# Reshaping a minibinder against formate dehydrogenase

The surface this binder covers, on a formate dehydrogenase from Desulfovibrionales, has two neighbouring parts: a helix with the loop that follows it, and a set of strands with their connecting loops. It mixes exposed hydrophobic side chains with charged ones and with backbone groups free to form hydrogen bonds.

Target sequence: MDRASAIRYLVDAQGNRQGVLIDEALWPYVERAVLAALERLCPQERVIPEPLADYELLQKNWDFRYPFCEAVECATCGAATENWRRDEPRKFVLRAANLGGLVAYQCLACKSRITRRHFKDKVSITCSPPCPER

Starting minibinder, 91 residues: SEELKEKIVEILKFYEEINHDPPPDKILKAMVEKAYKKVKSYKNGSSDPSSIEEVVKAIANLVFFEDEEDEYSEDKEKFIEAALRLFKSLQ

Modelled complex:
Amino acid sequence: MDRASAIRYLVDAQGNRQGVLIDEALWPYVERAVLAALERLCPQERVIPEPLADYELLQKNWDFRYPFCEAVECATCGAATENWRRDEPRKFVLRAANLGGLVAYQCLACKSRITRRHFKDKVSITCSPPCPER
Amino acid sequence: SEELKEKIVEILKFYEEINHDPPPDKILKAMVEKAYKKVKSYKNGSSDPSSIEEVVKAIANLVFFEDEEDEYSEDKEKFIEAALRLFKSLQ
Repeated sequence: MDRASAIRYLVDAQGNRQGVLIDEALWPYVERAVLAALERLCPQERVIPEPLADYELLQKNWDFRYPFCEAVECATCGAATENWRRDEPRKFVLRAANLGGLVAYQCLACKSRITRRHFKDKVSITCSPPCPER
Repeated sequence: SEELKEKIVEILKFYEEINHDPPPDKILKAMVEKAYKKVKSYKNGSSDPSSIEEVVKAIANLVFFEDEEDEYSEDKEKFIEAALRLFKSLQ
């Protein structure tokens, strides 16, 4: 592997950098770190189905003394809805739900995670901004 | 099989120790039925040891958050260990 050619740059017609080429012999040594950084910076856009079946199972079996609530509010950016499923366009997507009383959403405007945990006498809501790049 | 459901309920009661409250009765019944279906599918002889672990993790996901930042992660490990002992005793 020639040191001078181990890393090369792709440029457009205006001379702006558009990408980087890493020599195949170098790639195994940096692959893990590069892929980890890529996942943090630009998580793979998989169509991850909203876990609606789990959400609806919790809703169907709802037995807390307070009503089931479909309102969502993002404390980070102020986006809000009275029913996350009825928004057009959508403001929130469902990320997790289980019979233990967890319901988690992601704000589509700012990518914060809103987690609602249901207890006998209270609801605990936390809003976490997306994991900062580090 | 009623004995198996009772063991599943016993395992799910660790939920009380970490959530301050037992789940409401209807939710608890739904948890037991979902867990029972997973265990019954496994017990019918189609599974290897890694399948046992997958079933136990599926039961843990009924009550615990998958987020590693969850303050209950140590209790999730205790739950998994207890559930594995239960399933080993059923073989």

All structures and changes in binding described here are computed, and none has been checked by experiment.

In the starting model, the binder's second helix lies against target Asn61, Asp63, Phe64 and Leu99. The binder loop before it reaches target Lys120, while the end of the third helix and the following loop meet target Asn98, Gly100 and Leu102. Each candidate makes one or more replacements in the parent, the best design so far, and is compared with it.

## M31K/L62V

Swapped into the parent, M31K/L62V is predicted to impair binding. In the parent, binder Met31 rests on target Leu99, and binder Leu62 forms a backbone hydrogen bond with target Gly100. The candidate cannot be placed reliably on the target. A charge beside that leucine may be costly, as may a β-branched valine in a helix, but the two effects cannot be separated.

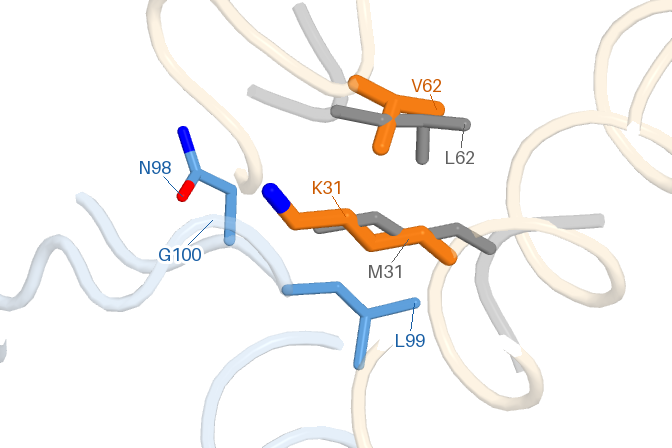
M31K/L62V is laid onto the parent's pose, with old side chains gray, new ones orange, and target Asn98, Leu99 and Gly100 blue. Only one of the repeated predictions is pictured each time, with dashes for its possible hydrogen bonds; the discussion ignores those that don't recur across predictions.

## P24D/K34Y

Given P24D/K34Y, the binder is expected to bind worse. Its Pro24 lay against target Asp63 and Phe64, and its Lys34 formed a salt bridge with target Asp54. No dependable complex emerges, though an aspartate at position 24 could both loosen the loop and repel target Asp63.

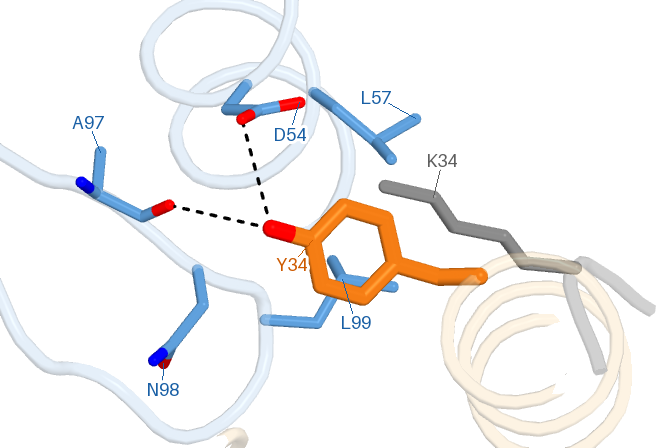
K34Y is shown with target Asp54, Leu57 and Leu99.

## M31Q

Predicted binding strength for M31Q is lower than for the parent. Glutamine is about as long as methionine but ends in a polar amide. The new binding geometry is uncertain, yet this single replacement suggests that target Leu99 prefers a nonpolar neighbour.

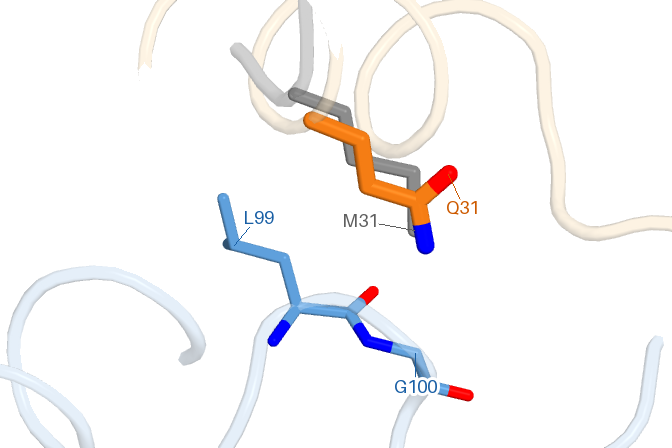
M31Q is shown with target Leu99 and Gly100.

## K26N/D70S

With K26N/D70S engineered in, the target is predicted to find the binder an essentially unchanged partner. Binder Asn26 still touches target Asn61 and Asp63 and keeps its backbone hydrogen bond to the latter. Hydrogen bonds to the backbones of target Lys60 and Lys120 disappear at little apparent cost. Binder position 70 makes no lasting contact either way, and the parent stays.

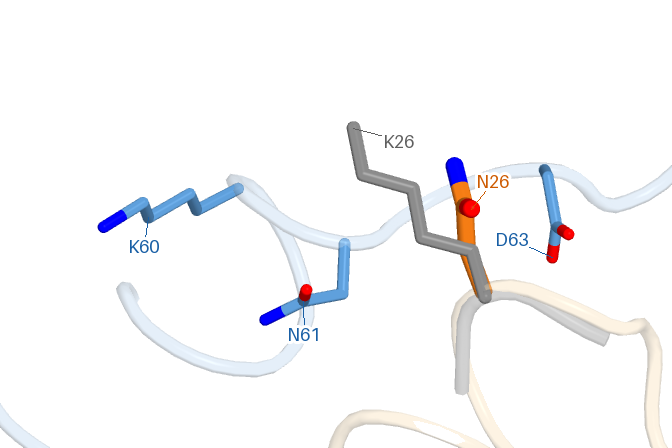
K26N is shown with target Lys60, Asn61 and Asp63.

## M31F

M31F behaves in the model as a compromised binder. It has no trustworthy bound structure to inspect. Since phenylalanine is nonpolar, hydrophobicity alone seems insufficient beside target Leu99: a rigid ring may not fit where the flexible methionine did.

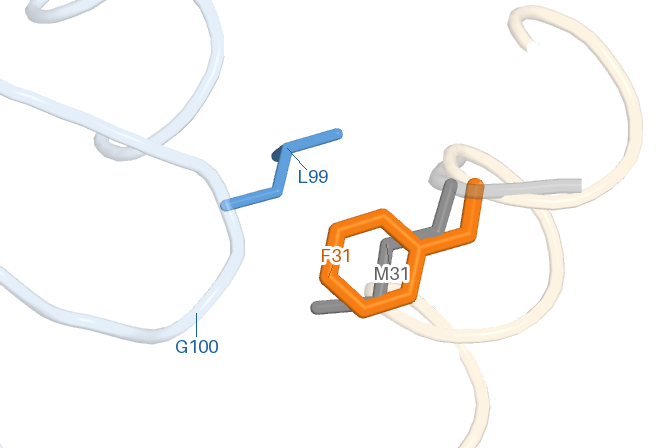
M31F is shown with target Leu99 and Gly100.

## Y15H/P24E/K26R/K34S

Introducing Y15H/P24E/K26R/K34S weakens predicted binding. Binder Tyr15 only grazed target Gly100, but binder Pro24 and Lys26 lay against target Asp63, and binder Lys34 paired with target Asp54. The candidate's placement is unresolved. An acid at position 24 is again a suspect, although again it comes with other replacements.

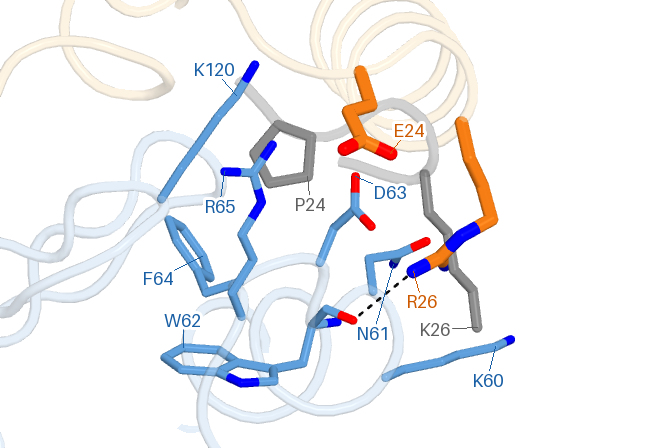
K26R and P24E are shown with target Lys60, Asn61, Asp63, Phe64 and Lys120.

## D21E/D67G

With D21E/D67G, the binder is expected to bind better. In the loop before the second helix, Glu21 retains the contacts with target Lys120 and also reaches target Phe119, plausibly through its extra methylene. Binder Gly67 gives up a marginal contact with target Arg113. Elsewhere, binder Asn19 and Tyr72 now engage target Arg117, and binder Phe65 meets target Thr115. Either replacement could be responsible, and both are carried forward.

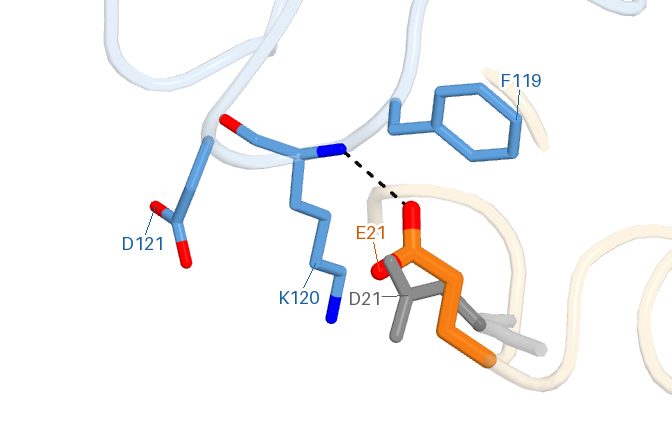
D21E is shown with target Phe119, Lys120 and Asp121.

## I11L/E69N

Computed binding strength for I11L/E69N is higher than for the parent. Neither position 11, in the binder's first helix, nor loop position 69 holds a steady contact with the target before or after, so the contacts do not explain the gain. This candidate becomes the parent.

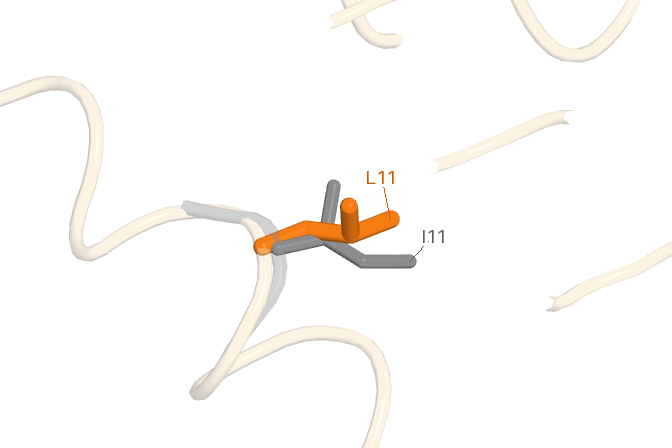
I11L is shown, with no target residue near enough to draw.

## L62F/V63M/F64L/Y72H

L62F/V63M/F64L/Y72H is predicted to give the target a far looser partner. Binder Leu62 sat against target Leu99 and hydrogen-bonded to the backbone of target Gly100, while the other three residues made only glancing contacts. No convincing complex is found. Bulkier residues ending the third helix might disturb that close backbone approach, but no single replacement can be blamed.

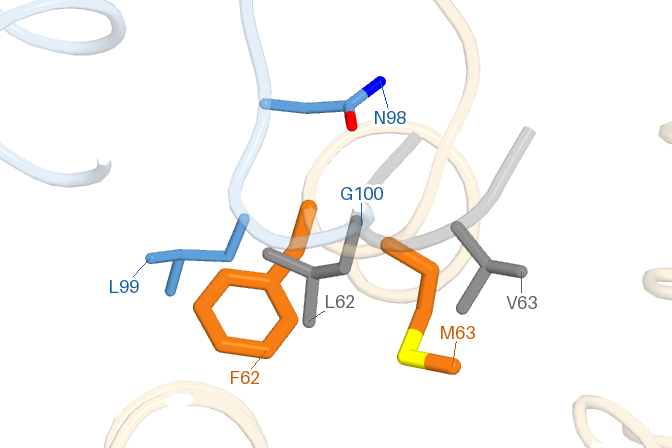
L62F and V63M are shown with target Asn98, Leu99 and Gly100.

## D25E

D25E behaves in the model as an improved binder and becomes the parent. Both aspartate and glutamate hydrogen-bond to target Asp63 through their backbone, so the contacts show no cause. Glutamate generally favors helices more, and might steady the start of the second helix.

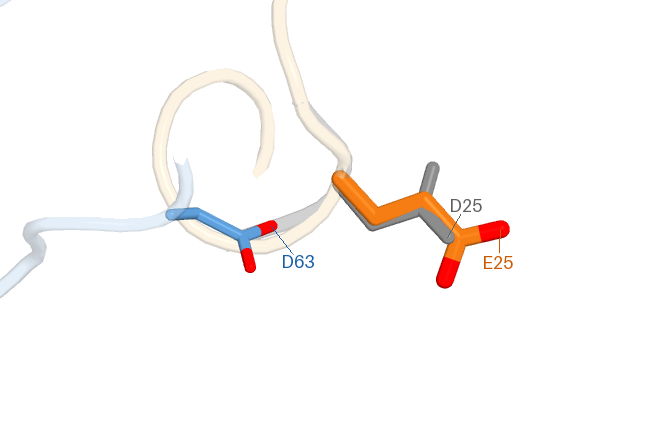
D25E is shown with target Asp63.

## I80K

Placed in the parent, I80K is predicted to impair binding. Neither residue at this fourth-helix position has a lasting target contact, yet binder Phe65 loses contact with target Ala104 and Thr115, and binder Tyr72 with target Arg117. Lysine may disturb the internal packing that positions their loop.

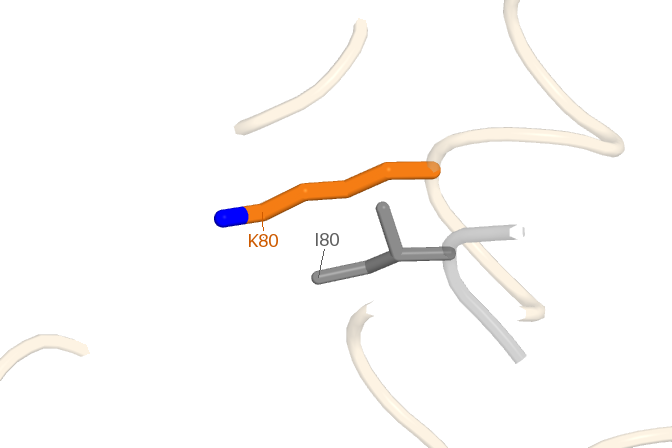
I80K is shown, with no target residue close enough to appear.

## N19I/P23F/M31L/K34E

Given N19I/P23F/M31L/K34E, the binder is expected to bind far better. Its Leu31 keeps the contact with target Leu99. Its Glu34 loses the salt bridge to target Asp54 but lies against both target Leu57 and Leu99. Binder Ile19 gives up the hydrogen bond to target Arg117 and, like binder Phe23, only brushes the target.

The surroundings shift too. Binder Glu21 leaves target Lys120 for a salt bridge with target Lys122, binder Pro22 settles against that vacated lysine, and binder Phe65 reaches target Arg117. Better coverage of the target leucines and a reseated loop may both contribute. All four replacements are carried forward, with credit undivided.

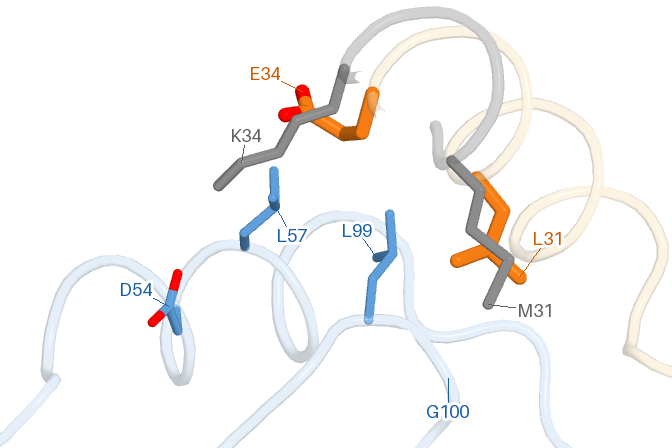
K34E and M31L are shown with target Asp54, Leu57, Leu99 and Gly100.

## E34M

Predicted binding for E34M is about level with the parent, which is retained. Methionine covers target Leu57 and Leu99 as glutamate did, suggesting that the side chain's carbon stretch matters more here than its charge.

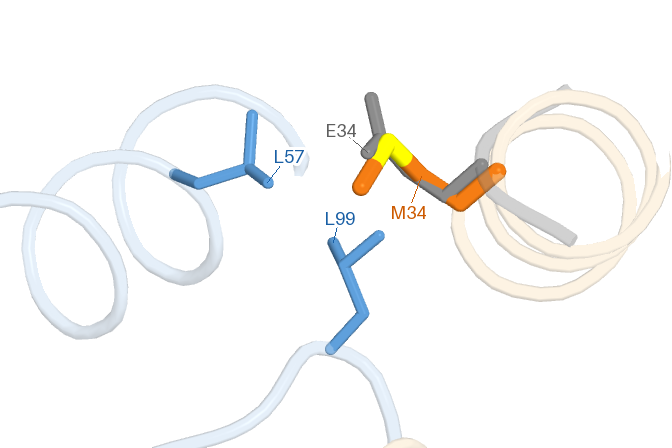
E34M is shown with target Leu57 and Leu99.

## I27W/E68Y

With I27W/E68Y built in, the target is predicted to find the binder a much looser partner. Binder Ile27 sat among target Asn61, Phe64 and Leu99, and tryptophan additionally reaches target Leu58, Trp62 and Gly101. Binder Tyr68 exchanges a salt bridge with target Arg113 for contacts with target Cys131 and Glu133, and binder Glu21 loses its bridge to target Lys122. The large ring may shift the binder, or the lost charge pairs may dominate. Touching more residues does not ensure a better fit.

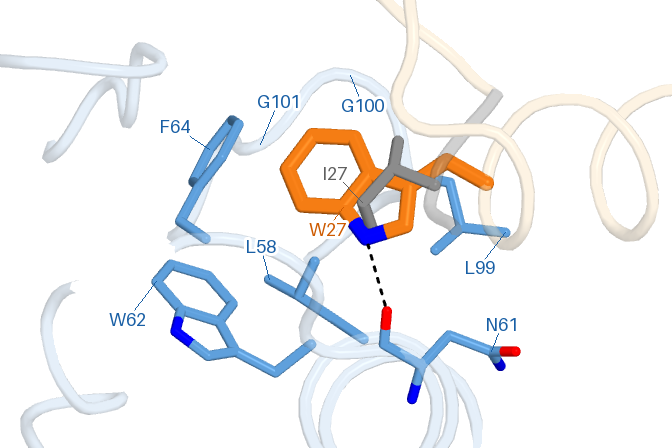
I27W is shown with target Leu58, Asn61, Trp62, Phe64 and Leu99.

## E21L/P22Y

E21L/P22Y is modelled as a poorer binder. Its Leu21 still meets target Phe119 but cannot form a salt bridge with target Lys122, and its Tyr22 only skims target Lys120. Binder Pro24 also loses target Lys120, and binder Glu68 loses target Arg113. Both the missing charge and the missing proline could matter.

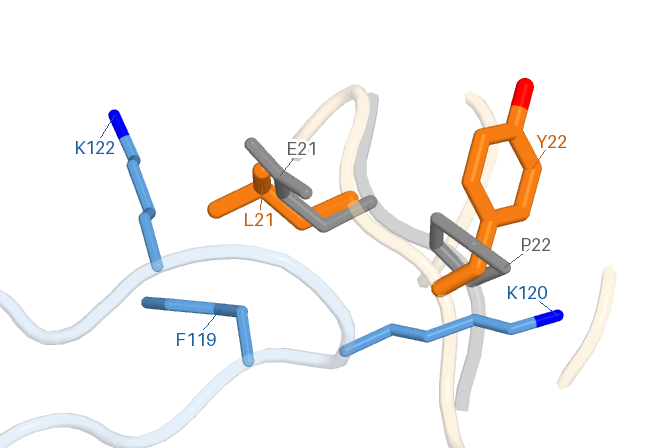
E21L and P22Y are shown with target Phe119, Lys120 and Lys122.

## E21W/E25R

Swapping in E21W/E25R reduces predicted binding. Binder Trp21 lies against target Phe119 and Lys122 without the salt bridge, and binder Pro22 leaves target Lys120. Binder Arg25 preserves the backbone hydrogen bond to target Asp63. This again suggests a role for the acid at position 21, though the charge reversal at 25 may contribute.

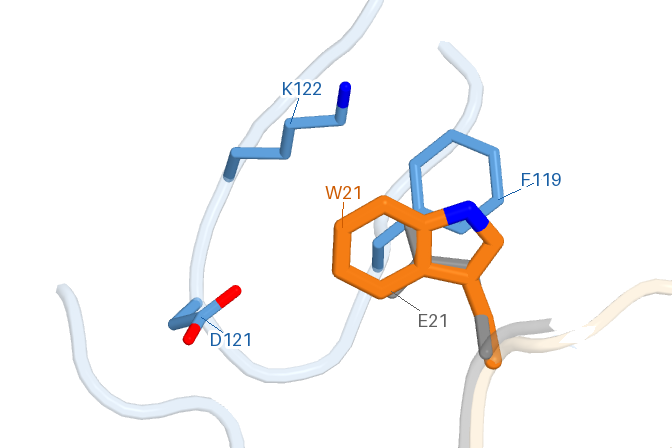
E21W is shown with target Phe119, Asp121 and Lys122.

## P22V/K26E

Given P22V/K26E, the binder is expected to bind about as before, so the parent stays. Its Val22 has only a light contact with target Lys120. Its Glu26 loses target Lys60 and Asn61 but still touches target Asp63 and bonds to it through the backbone. As with K26N, that bond seems to matter more than the lysine side chain.

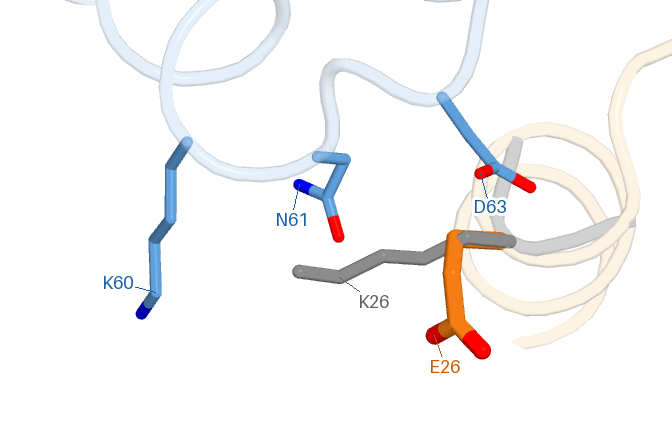
K26E is shown with target Lys60, Asn61 and Asp63.

## I27R

Computed binding strength for I27R is far lower than for the parent. Arginine gains a salt bridge with target Asp63 and a hydrogen bond to the backbone of target Leu99, but loses isoleucine's packing against that leucine. Binder Glu21, Pro22 and Pro24 also lose contacts. The new polar bonds probably cannot repay the cost of putting a charge in a hydrophobic site.

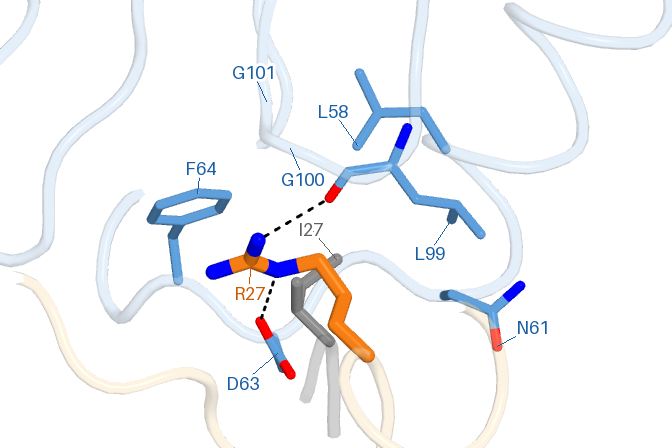
I27R is shown with target Asn61, Asp63, Phe64 and Leu99.

## Y72F

Y72F is predicted to leave the target with a roughly unchanged partner. Either ring rests against target Arg117, so the hydroxyl appears dispensable. The parent is kept.

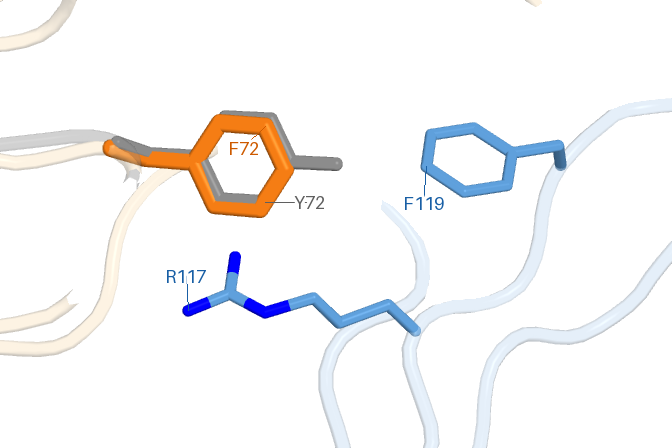
Y72F is shown with target Arg117 and Phe119.

## The resulting design and what the target wants

The best design carries I11L/N19I/D21E/P23F/D25E/M31L/K34E/D67G/E69N and is predicted to bind far better than the start.

Its sequence: SEELKEKIVELLKFYEEIIHEPFPEKILKALVEEAYKKVKSYKNGSSDPSSIEEVVKAIANLVFFEGENDEYSEDKEKFIEAALRLFKSLQ

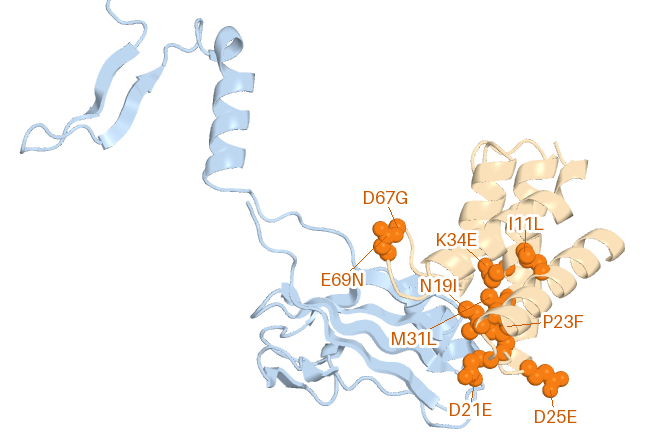
The final complex shows the target in pale blue and the binder in pale orange, with side chains that differ from the start as orange spheres.

The predictions favor medium-sized aliphatic side chains around target Leu99: isoleucine at binder position 27 and leucine at 31, supported by Ala30 and by glutamate or methionine at 34. They also favor preserving the backbone hydrogen bonds from binder positions 25 and 26 to target Asp63, and from the end of the third helix to target Asn98 and Gly100. Glutamate is preferred to aspartate at 25, while 26 tolerates several polar residues.

Over the strands, the favored design spreads binder Phe65 across target Ala96, Leu102, Val103, Ala104, Thr115 and Arg117, with an aromatic ring at binder position 72 against that arginine. Binder acids at 21, 68 and 70 pair with target Lys122, Arg113 and Arg117 respectively, although no candidate isolates their contributions.

The predictions argue against arginine at binder position 27, polar or aromatic residues at 31, and lysine at 80. Less certainly, because these came with other replacements, they discourage tryptophan at 27, acids in place of Pro24, replacing Leu62, and removing the acid at 21.